Scientist: The target is a bacterial coiled coil domain-containing protein, possibly just one domain of it: MSIKEKVKRQIDEMDDQIKVWEAKMDSAKAEAKAEYKEKLAVLKAKRNDVKARFEELADAAEDKWEESKDVFASASDSFKEGFNKLKSLFG

The starting design is a 72-residue minibinder: SLRKKRRAERKMERLYDRSMDRLLDLLERLLTGTPEERAEAKEQMKEFEEDLEAEVEEIAEEAKEVLAEMAS

Co-folded model of the target and the binder:
């Protein structure tokens, strides 16, 4: 999987998480809505930042993307594995 | 207790946010930096992985302790 594909997949996962929080907010009692609304705003801001920063990098020379491939893949995989582990612990 | 579980969850959420920012910062350096900056970013990426692994394990251990307390 290329670096560009890994980043696009991460954005899709954030979009999926946004949908989850939107559903939670729609069904929540008024008091809980404020907390869910804040979490949703933070996640949307982060997702937009990730997308914007990636789009600025999309024109980087292909040799720079290829040179970065293994280093970034290792860190990206560690990131995903670490947070999947934590998420499974909290249910 | 439920309070301890929520505290550990907040630590996870904060780590996610910081780690995402750091990962993107380092990717930007790898793609746009001078040769020296790119070499530094490669080393910092290795440090990121080590630091992340340690922080994940700390939160995981905290979560396991909370779950054990709740089960007893």
């Amino acid at each position: 999987m290329s670096i560009k594909e890994k980043v696009k997949r991460q954005i899709d996962e954030m979009d999926d998480q946004i949908k989850v929080w939107e559903a939670k907010m729609d069904s929540a009692k008024a008091e809980a809505k404020a907390e869910y609304k804040e979490k949703l705003a933070v996640l949307k801001a982060k997702r937009n930042d990730v997308k914007a920063r990636f789009e600025e990098l999309a024109d980087a020379a292909e040799d720079k993307w290829e040179e970065s491939k293994d280093v970034f893949a290792s860190a990206s995989d560690s990131f995903k594995e670490g947070f999947n582990k934590l998420k499974s612990l909290f249910g | 207790s439920l309070r301890k579980k929520r505290r550990a969850e907040r630590k996870m959420e904060r780590l996610y946010d910081r780690s995402m920012d750091r990962l993107l910062d380092l990717l930007e350096r790898l793609l746009t930096g001078t040769p020296e900056e790119r070499a530094e970013a490669k080393e910092q990426m290795k440090e990121f992985e080590e630091d992340l692994e340690a922080e994940v394990e700390e939160i995981a251990e905290e979560a396991k302790e909370v779950l054990a307390e709740m089960a007893s």

How does it sit?

Colleague: Two binder helices lie against the helical target, covering its Phe72, Phe79, Phe83, Leu86 and Phe90, while acidic binder residues pair with its Lys39, Lys46 and Arg53. All structures and binding outcomes here are computed predictions, with no measurements behind them.

Scientist: Binder Thr32 only grazes target Leu57. Does Thr32 to Lys bring stronger binding?

Colleague: Yes, stronger binding is predicted. Lys32 rests against target Leu57, probably thanks to its longer hydrocarbon stem. This variant becomes the parent sequence, the base for further substitutions.

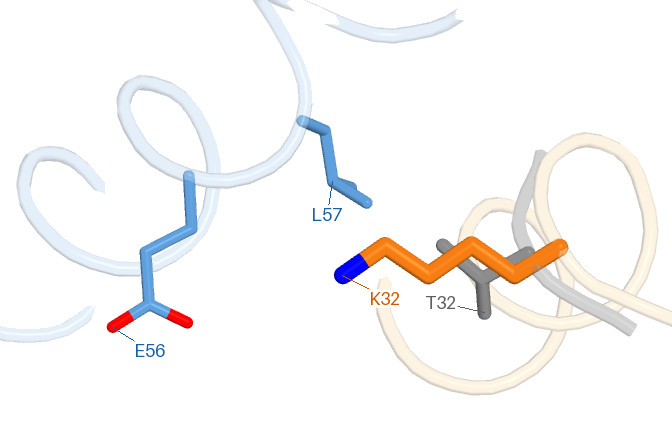
Thr32 to Lys near target Glu56 and Leu57, with the old side chain gray, the new one orange and target residues blue. Each close-up shows one of several predicted models, with close polar atoms joined by dashes; the discussion ignores those that don't recur across predictions.

Scientist: In the binder's second helix, Arg38 lies against target Lys64 and forms a salt bridge with target Glu67. Is the Arg38 to Lys variant a weaker or stronger partner?

Colleague: Far weaker, the prediction says. The bridge survives, but the new amine sits near the positive target Lys64. Arginine's more diffuse charge may suit that neighbor better.

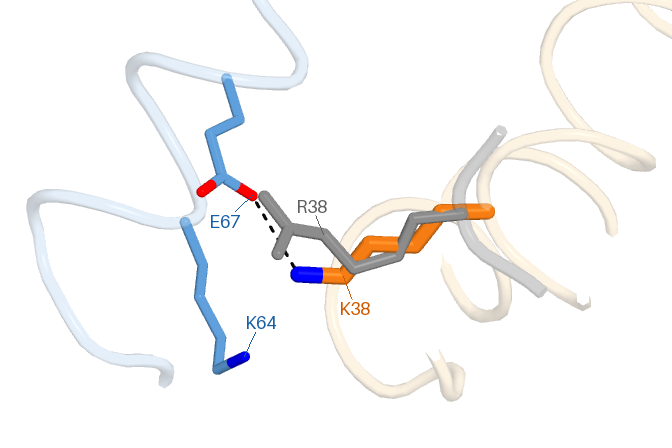
Arg38 to Lys, with target Lys64 and Glu67.

Scientist: Assess Glu9 to Arg, Asp25 to Ala and Lys64 to Glu together. The old residues contact target Phe90, Arg53 and Leu89, respectively.

Colleague: A large affinity loss is predicted, with no reliable bound arrangement. Removing the salt bridge to target Arg53 may contribute, but the substitutions cannot be separated.

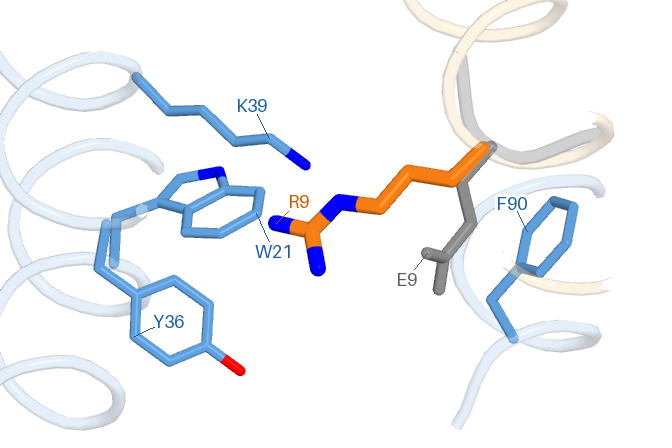
Glu9 to Arg overlaid on the parent's pose, near target Trp21, Tyr36, Lys39 and Phe90.

Scientist: Binder Ser19 sits against target Phe79. What does Ser19 to Ile do to the interaction?

Colleague: It greatly loosens the modelled interaction, leaving the binder's placement uncertain. A bulky, branched side chain may not fit where serine does.

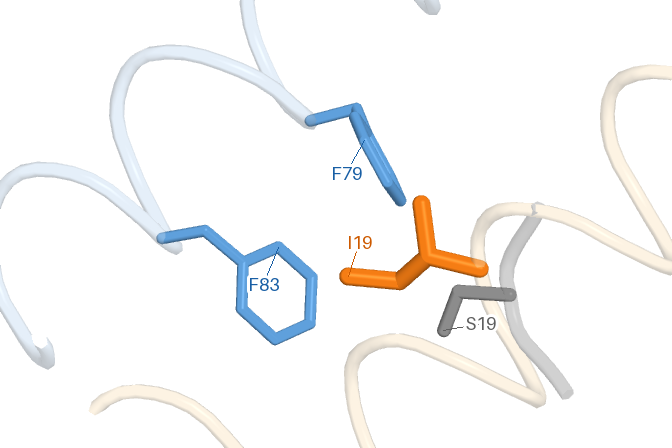
Ser19 to Ile overlaid on the parent's pose, beside target Phe79 and Phe83.

Scientist: Binder Met12 touches target Phe83, Leu86, Lys87 and Phe90; binder Glu28 meets target Arg53 and Leu57; binder Leu67 brushes target Leu89. Are Met12 to Gln, Glu28 to Ala and Leu67 to Phe bad news?

Colleague: No, predicted binding is about level, and the parent sequence stays. Gln12 loses target Lys87 and Ala28 loses the bridge to target Arg53. However, binder Asp21 picks up that arginine and Phe67 covers target Leu89 and Phe90, so gains may offset losses.

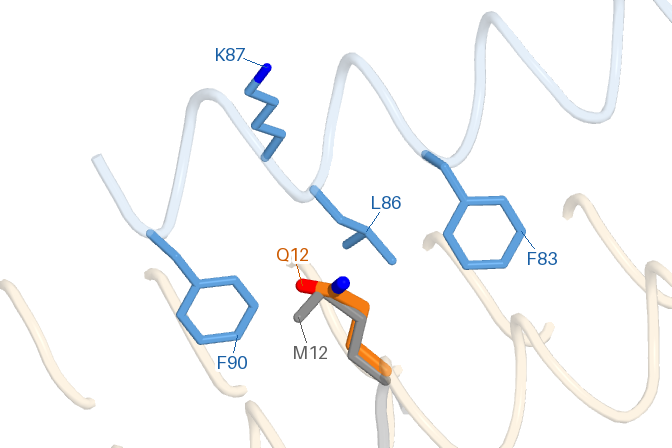
Met12 to Gln, with target Phe83, Leu86, Lys87 and Phe90.

Scientist: Binder Glu65 has no lasting target contact. Does Glu65 to Ala strengthen binding?

Colleague: No, predicted binding roughly matches the parent sequence, which is kept. Alanine makes no lasting contact either, which probably explains it.

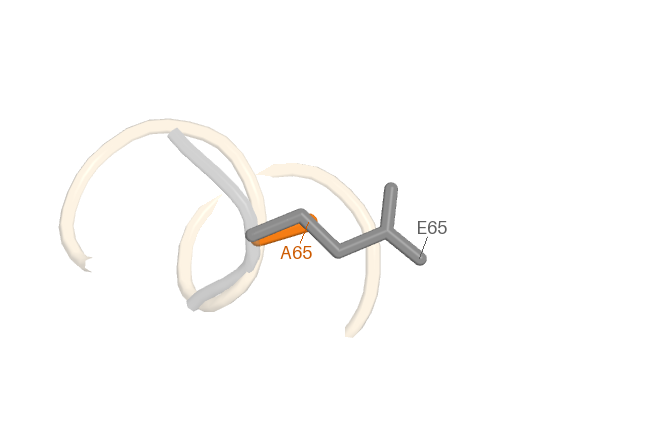
Glu65 to Ala, with no target residue close enough to draw.

Scientist: Binder Glu13 and Asp17 pair with target Lys39 and Lys46, and binder Leu31 nestles among target Leu57, Ala60, Lys64 and Trp65. Do Glu13 to Arg, Asp17 to Ala and Leu31 to Arg make a weaker or stronger partner?

Colleague: Much weaker, it appears, with no dependable pose predicted. Losing the salt bridges or putting charge into a largely nonpolar pocket could each be responsible.

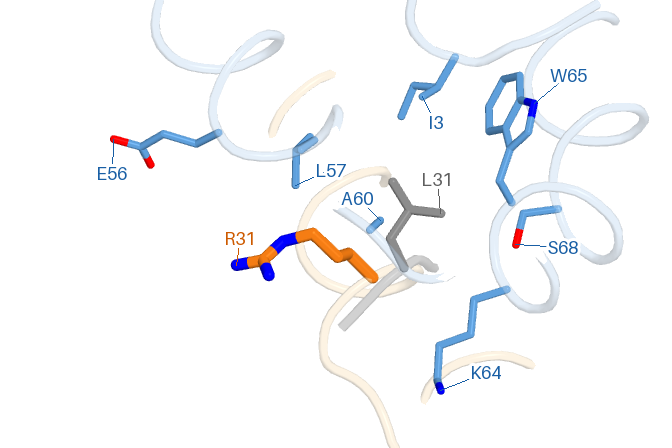
Leu31 to Arg overlaid on the parent's pose, among target Leu57, Ala60, Lys64 and Trp65.

Scientist: Binder Ala60 skims target Lys85, Leu86 and Leu89. Is Ala60 to Gly likely to gain or lose affinity?

Colleague: Likely neither; computed affinity holds, and the substitution is not kept. Glycine still skims both leucines, so the methyl group seems to add little.

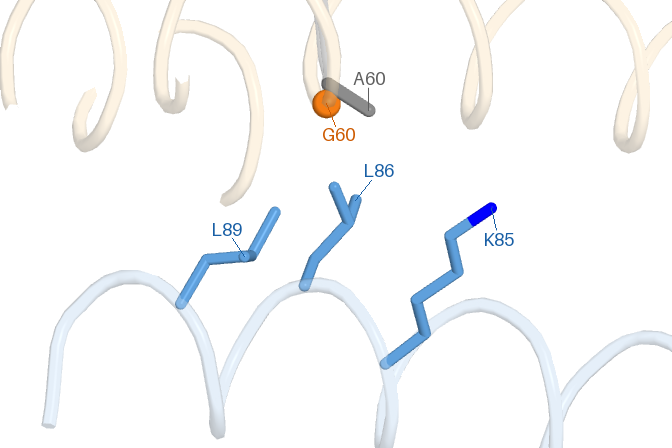
Ala60 to Gly, with target Lys85, Leu86 and Leu89.

Scientist: Binder Asp17 pairs with target Lys46, binder Leu24 touches target Val50, Arg53 and Phe54, and binder Arg38 meets target Lys64 and Glu67. Say what Asp17 to Gln, Leu24 to Met and Arg38 to Pro do.

Colleague: They sharply loosen the predicted interaction, and no clear pose emerges. The charges for both salt bridges go, and proline may disrupt the second helix, though this round isolates no cause.

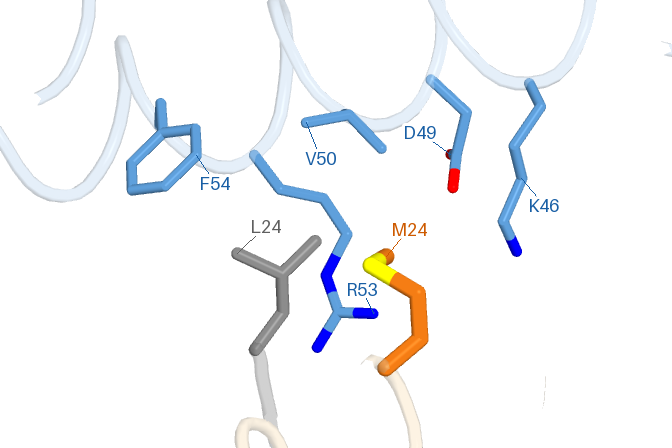
Leu24 to Met overlaid on the parent's pose, near target Val50, Arg53 and Phe54.

Scientist: Binder Phe48 rests on target Ala75 and binder Ile59 on target Leu86, which binder Ala60 also grazes. Frankly, are Phe48 to Trp, Ile59 to Gly and Ala60 to Met bad news?

Colleague: Yes, predicted binding suffers badly, and the new contacts are uncertain. Glycine removes a nonpolar side chain and may destabilize the helix, while the larger residues may crowd the interface.

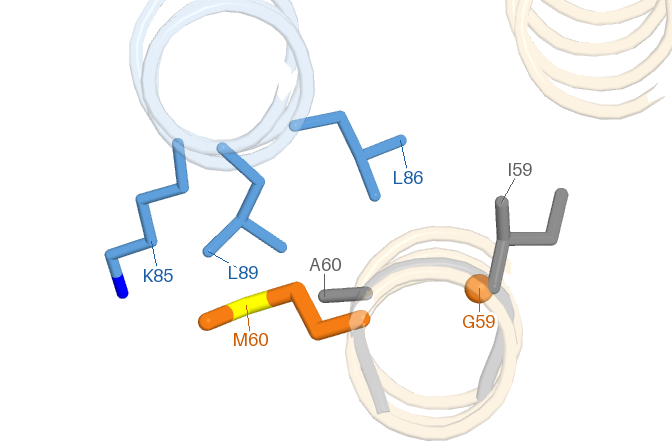
Ala60 to Met and Ile59 to Gly, with target Lys85, Leu86 and Leu89.

Scientist: Binder Lys5 and Glu9 lean on target Phe90, and binder Tyr16 on target Phe79 and Phe83. Do Lys5 to Arg, Glu9 to Lys and Tyr16 to Val improve binding?

Colleague: No, modelled binding weakens greatly, without a trustworthy pose. Valine probably cannot fill the aromatic ring's space, though the other substitutions may matter too.

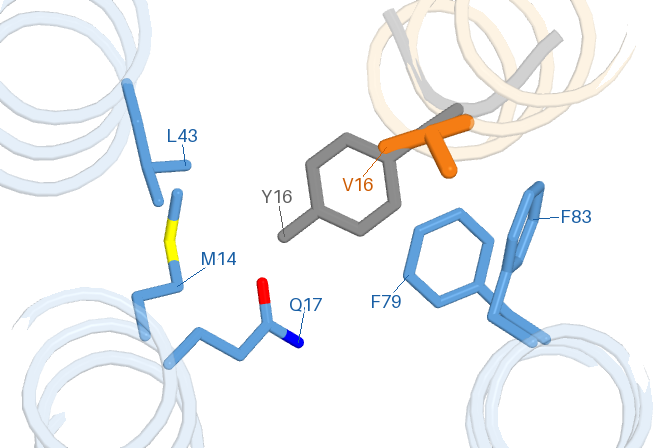
Tyr16 to Val overlaid on the parent's pose, near target Met14, Phe79 and Phe83.

Scientist: Binder Glu49 hydrogen-bonds to target Ser74 and Ser78, with binder Tyr16 and Ala60 placed as before. Do Tyr16 to Leu, Glu49 to Arg and Ala60 to Val give a weaker or stronger partner?

Colleague: Far weaker by prediction, with placement unresolved. Arginine cannot accept hydrogen bonds as glutamate does, and losing the aromatic ring may add to the cost.

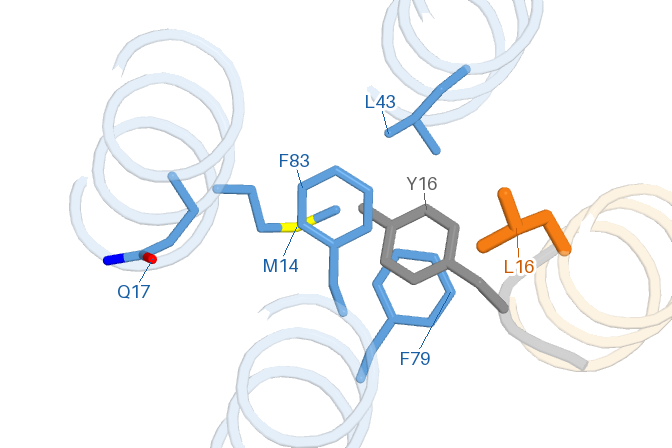
Tyr16 to Leu, with target Met14, Gln17, Leu43, Phe79 and Phe83.

Scientist: Assess Ala8 to Ser, Leu30 to Ala and Glu49 to Asp. The old residues meet target Phe90, Ser68 and that serine pair, respectively.

Colleague: Affinity is expected to fall steeply, and no convincing complex emerges. Aspartate may be too short to reach the serines, while the other substitutions could erode nonpolar packing.

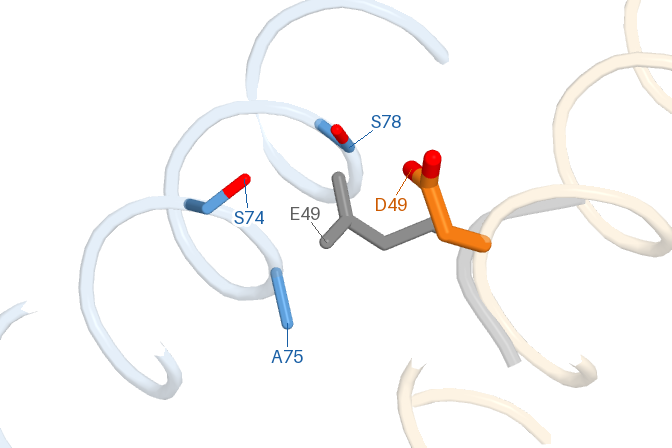
Glu49 to Asp overlaid on the parent's pose, beside target Ser74, Ala75 and Ser78.

Scientist: In the parent sequence, Arg6 only just reaches target Glu35. What does Arg6 to Ala do?

Colleague: Nothing notable; the predicted interaction holds. Alanine has no stable contact, suggesting that this charge pair is dispensable. The parent sequence stays.

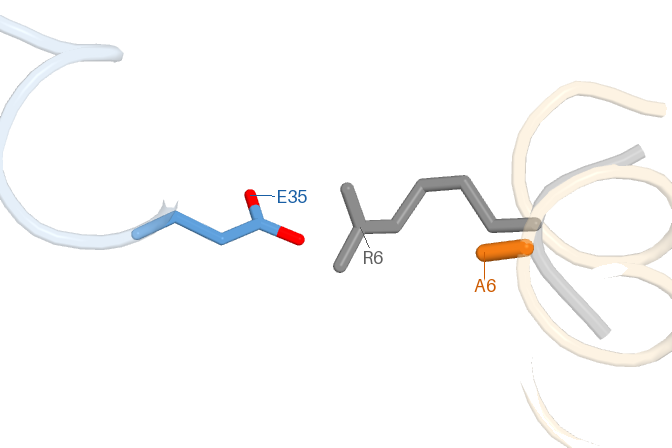
Arg6 to Ala, with target Glu35.

Scientist: Binder Leu27 sits among target Phe54, Leu57 and Phe72. Is Leu27 to Met bad news?

Colleague: Yes, predicted binding suffers. Methionine trades target Phe54 for Trp65, and binder Leu23 loses target Phe72 and Ala75. Despite new polar contacts elsewhere, leucine's shape seems to suit this patch better.

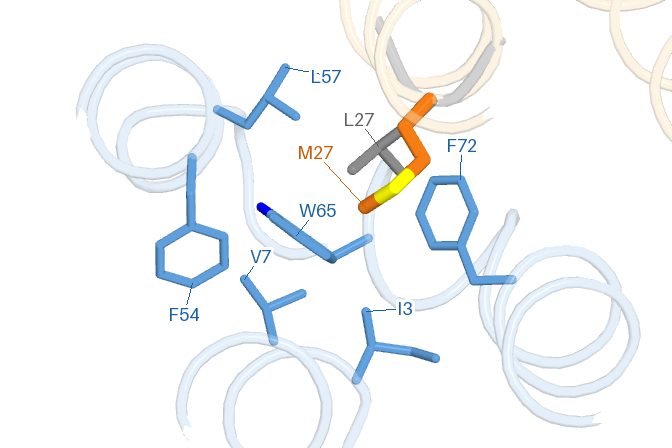
Leu27 to Met, among target Phe54, Leu57, Trp65 and Phe72.

Scientist: Binder Glu9 touches target Phe90, binder Met20 touches target Lys46, Val50 and Phe79, and binder Leu31 occupies the pocket by target Trp65. Do Glu9 to Met, Met20 to Leu and Leu31 to Val bring stronger binding?

Colleague: Yes, stronger binding is predicted, and this becomes the parent sequence. All three keep their contacts, and Leu20 adds target Met14. Binder Tyr16 gains a hydrogen bond to target Gln10, and binder Asp21 engages target Arg53, although binder Leu24 and Leu27 lose target Phe54. Better nonpolar fit is plausible, but no single substitution can take the credit.

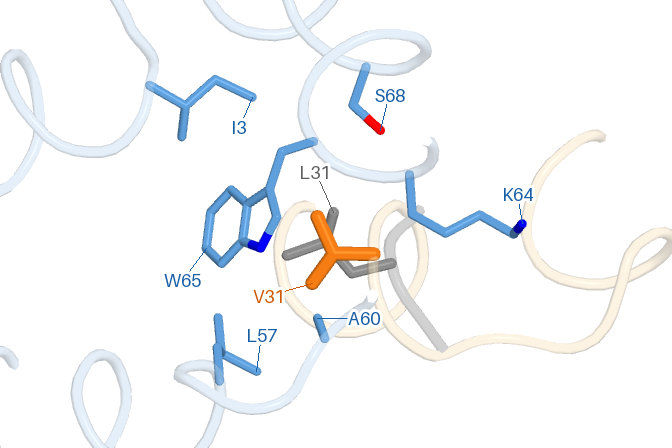
Leu31 to Val, among target Leu57, Ala60, Lys64 and Trp65.

Scientist: Binder Glu49 still bonds to target Ser74 and Ser78 and lies against target Ala75. Does Glu49 to Ala alone make a weaker or stronger partner?

Colleague: Much weaker, according to the prediction. Alanine merely brushes target Ser78, and the hydrogen bonds vanish. Binder Lys32 also loses a salt bridge to target Asp59. The glutamate probably anchors the second helix.

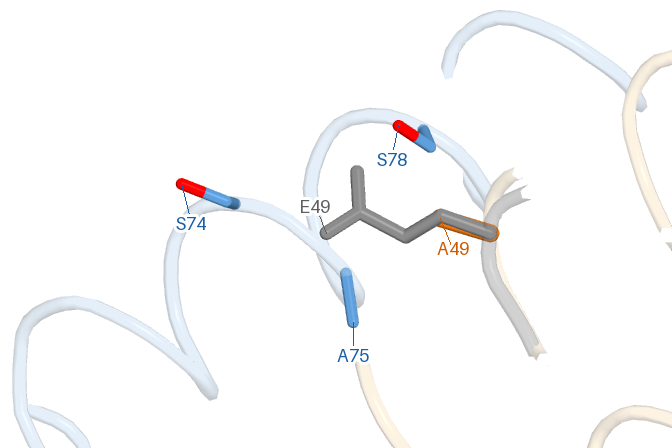
Glu49 to Ala, with target Ser74, Ala75 and Ser78.

Scientist: Which design is best overall?

Colleague: The one carrying Thr32 to Lys, Glu9 to Met, Met20 to Leu and Leu31 to Val. Its interface is confidently modelled, and it is predicted to bind far better than the start: SLRKKRRAMRKMERLYDRSLDRLLDLLERLVKGTPEERAEAKEQMKEFEEDLEAEVEEIAEEAKEVLAEMAS

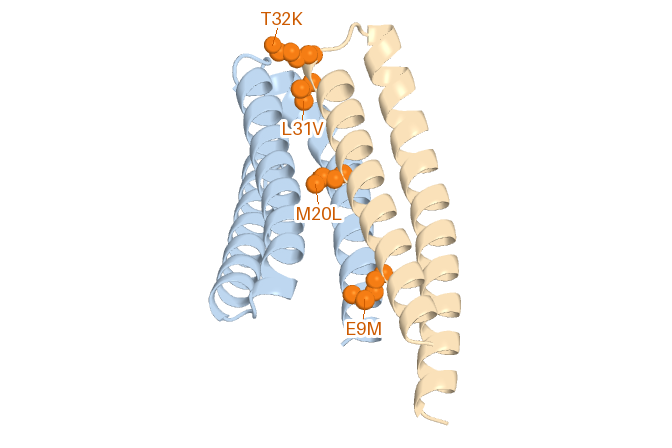
The whole final complex, target pale blue and binder pale orange, with side chains that differ from the start as orange spheres.

Scientist: So what does this target want from a binder?

Colleague: The predictions favor a closely fitted nonpolar face. Binder Met9, Met12, Tyr16 and Leu20 cover the target's Phe79, Phe83 and Phe90, while binder Leu27, Val31 and the long Lys32 surround target Leu57. Around that face, they favor binder Glu49 at the target's serine pair, binder Arg38 at target Glu67, and acidic residues facing target Lys39, Lys46 and Arg53.

Single substitutions argue against isoleucine for the small serine at binder position 19, methionine at 27, lysine at 38 and alanine at 49. Less certainly, combined rounds argue against removing the acids at 13, 17 and 25, losing the ring at 16, putting positive charge at 9 or 31, and placing proline at 38 or glycine at 59.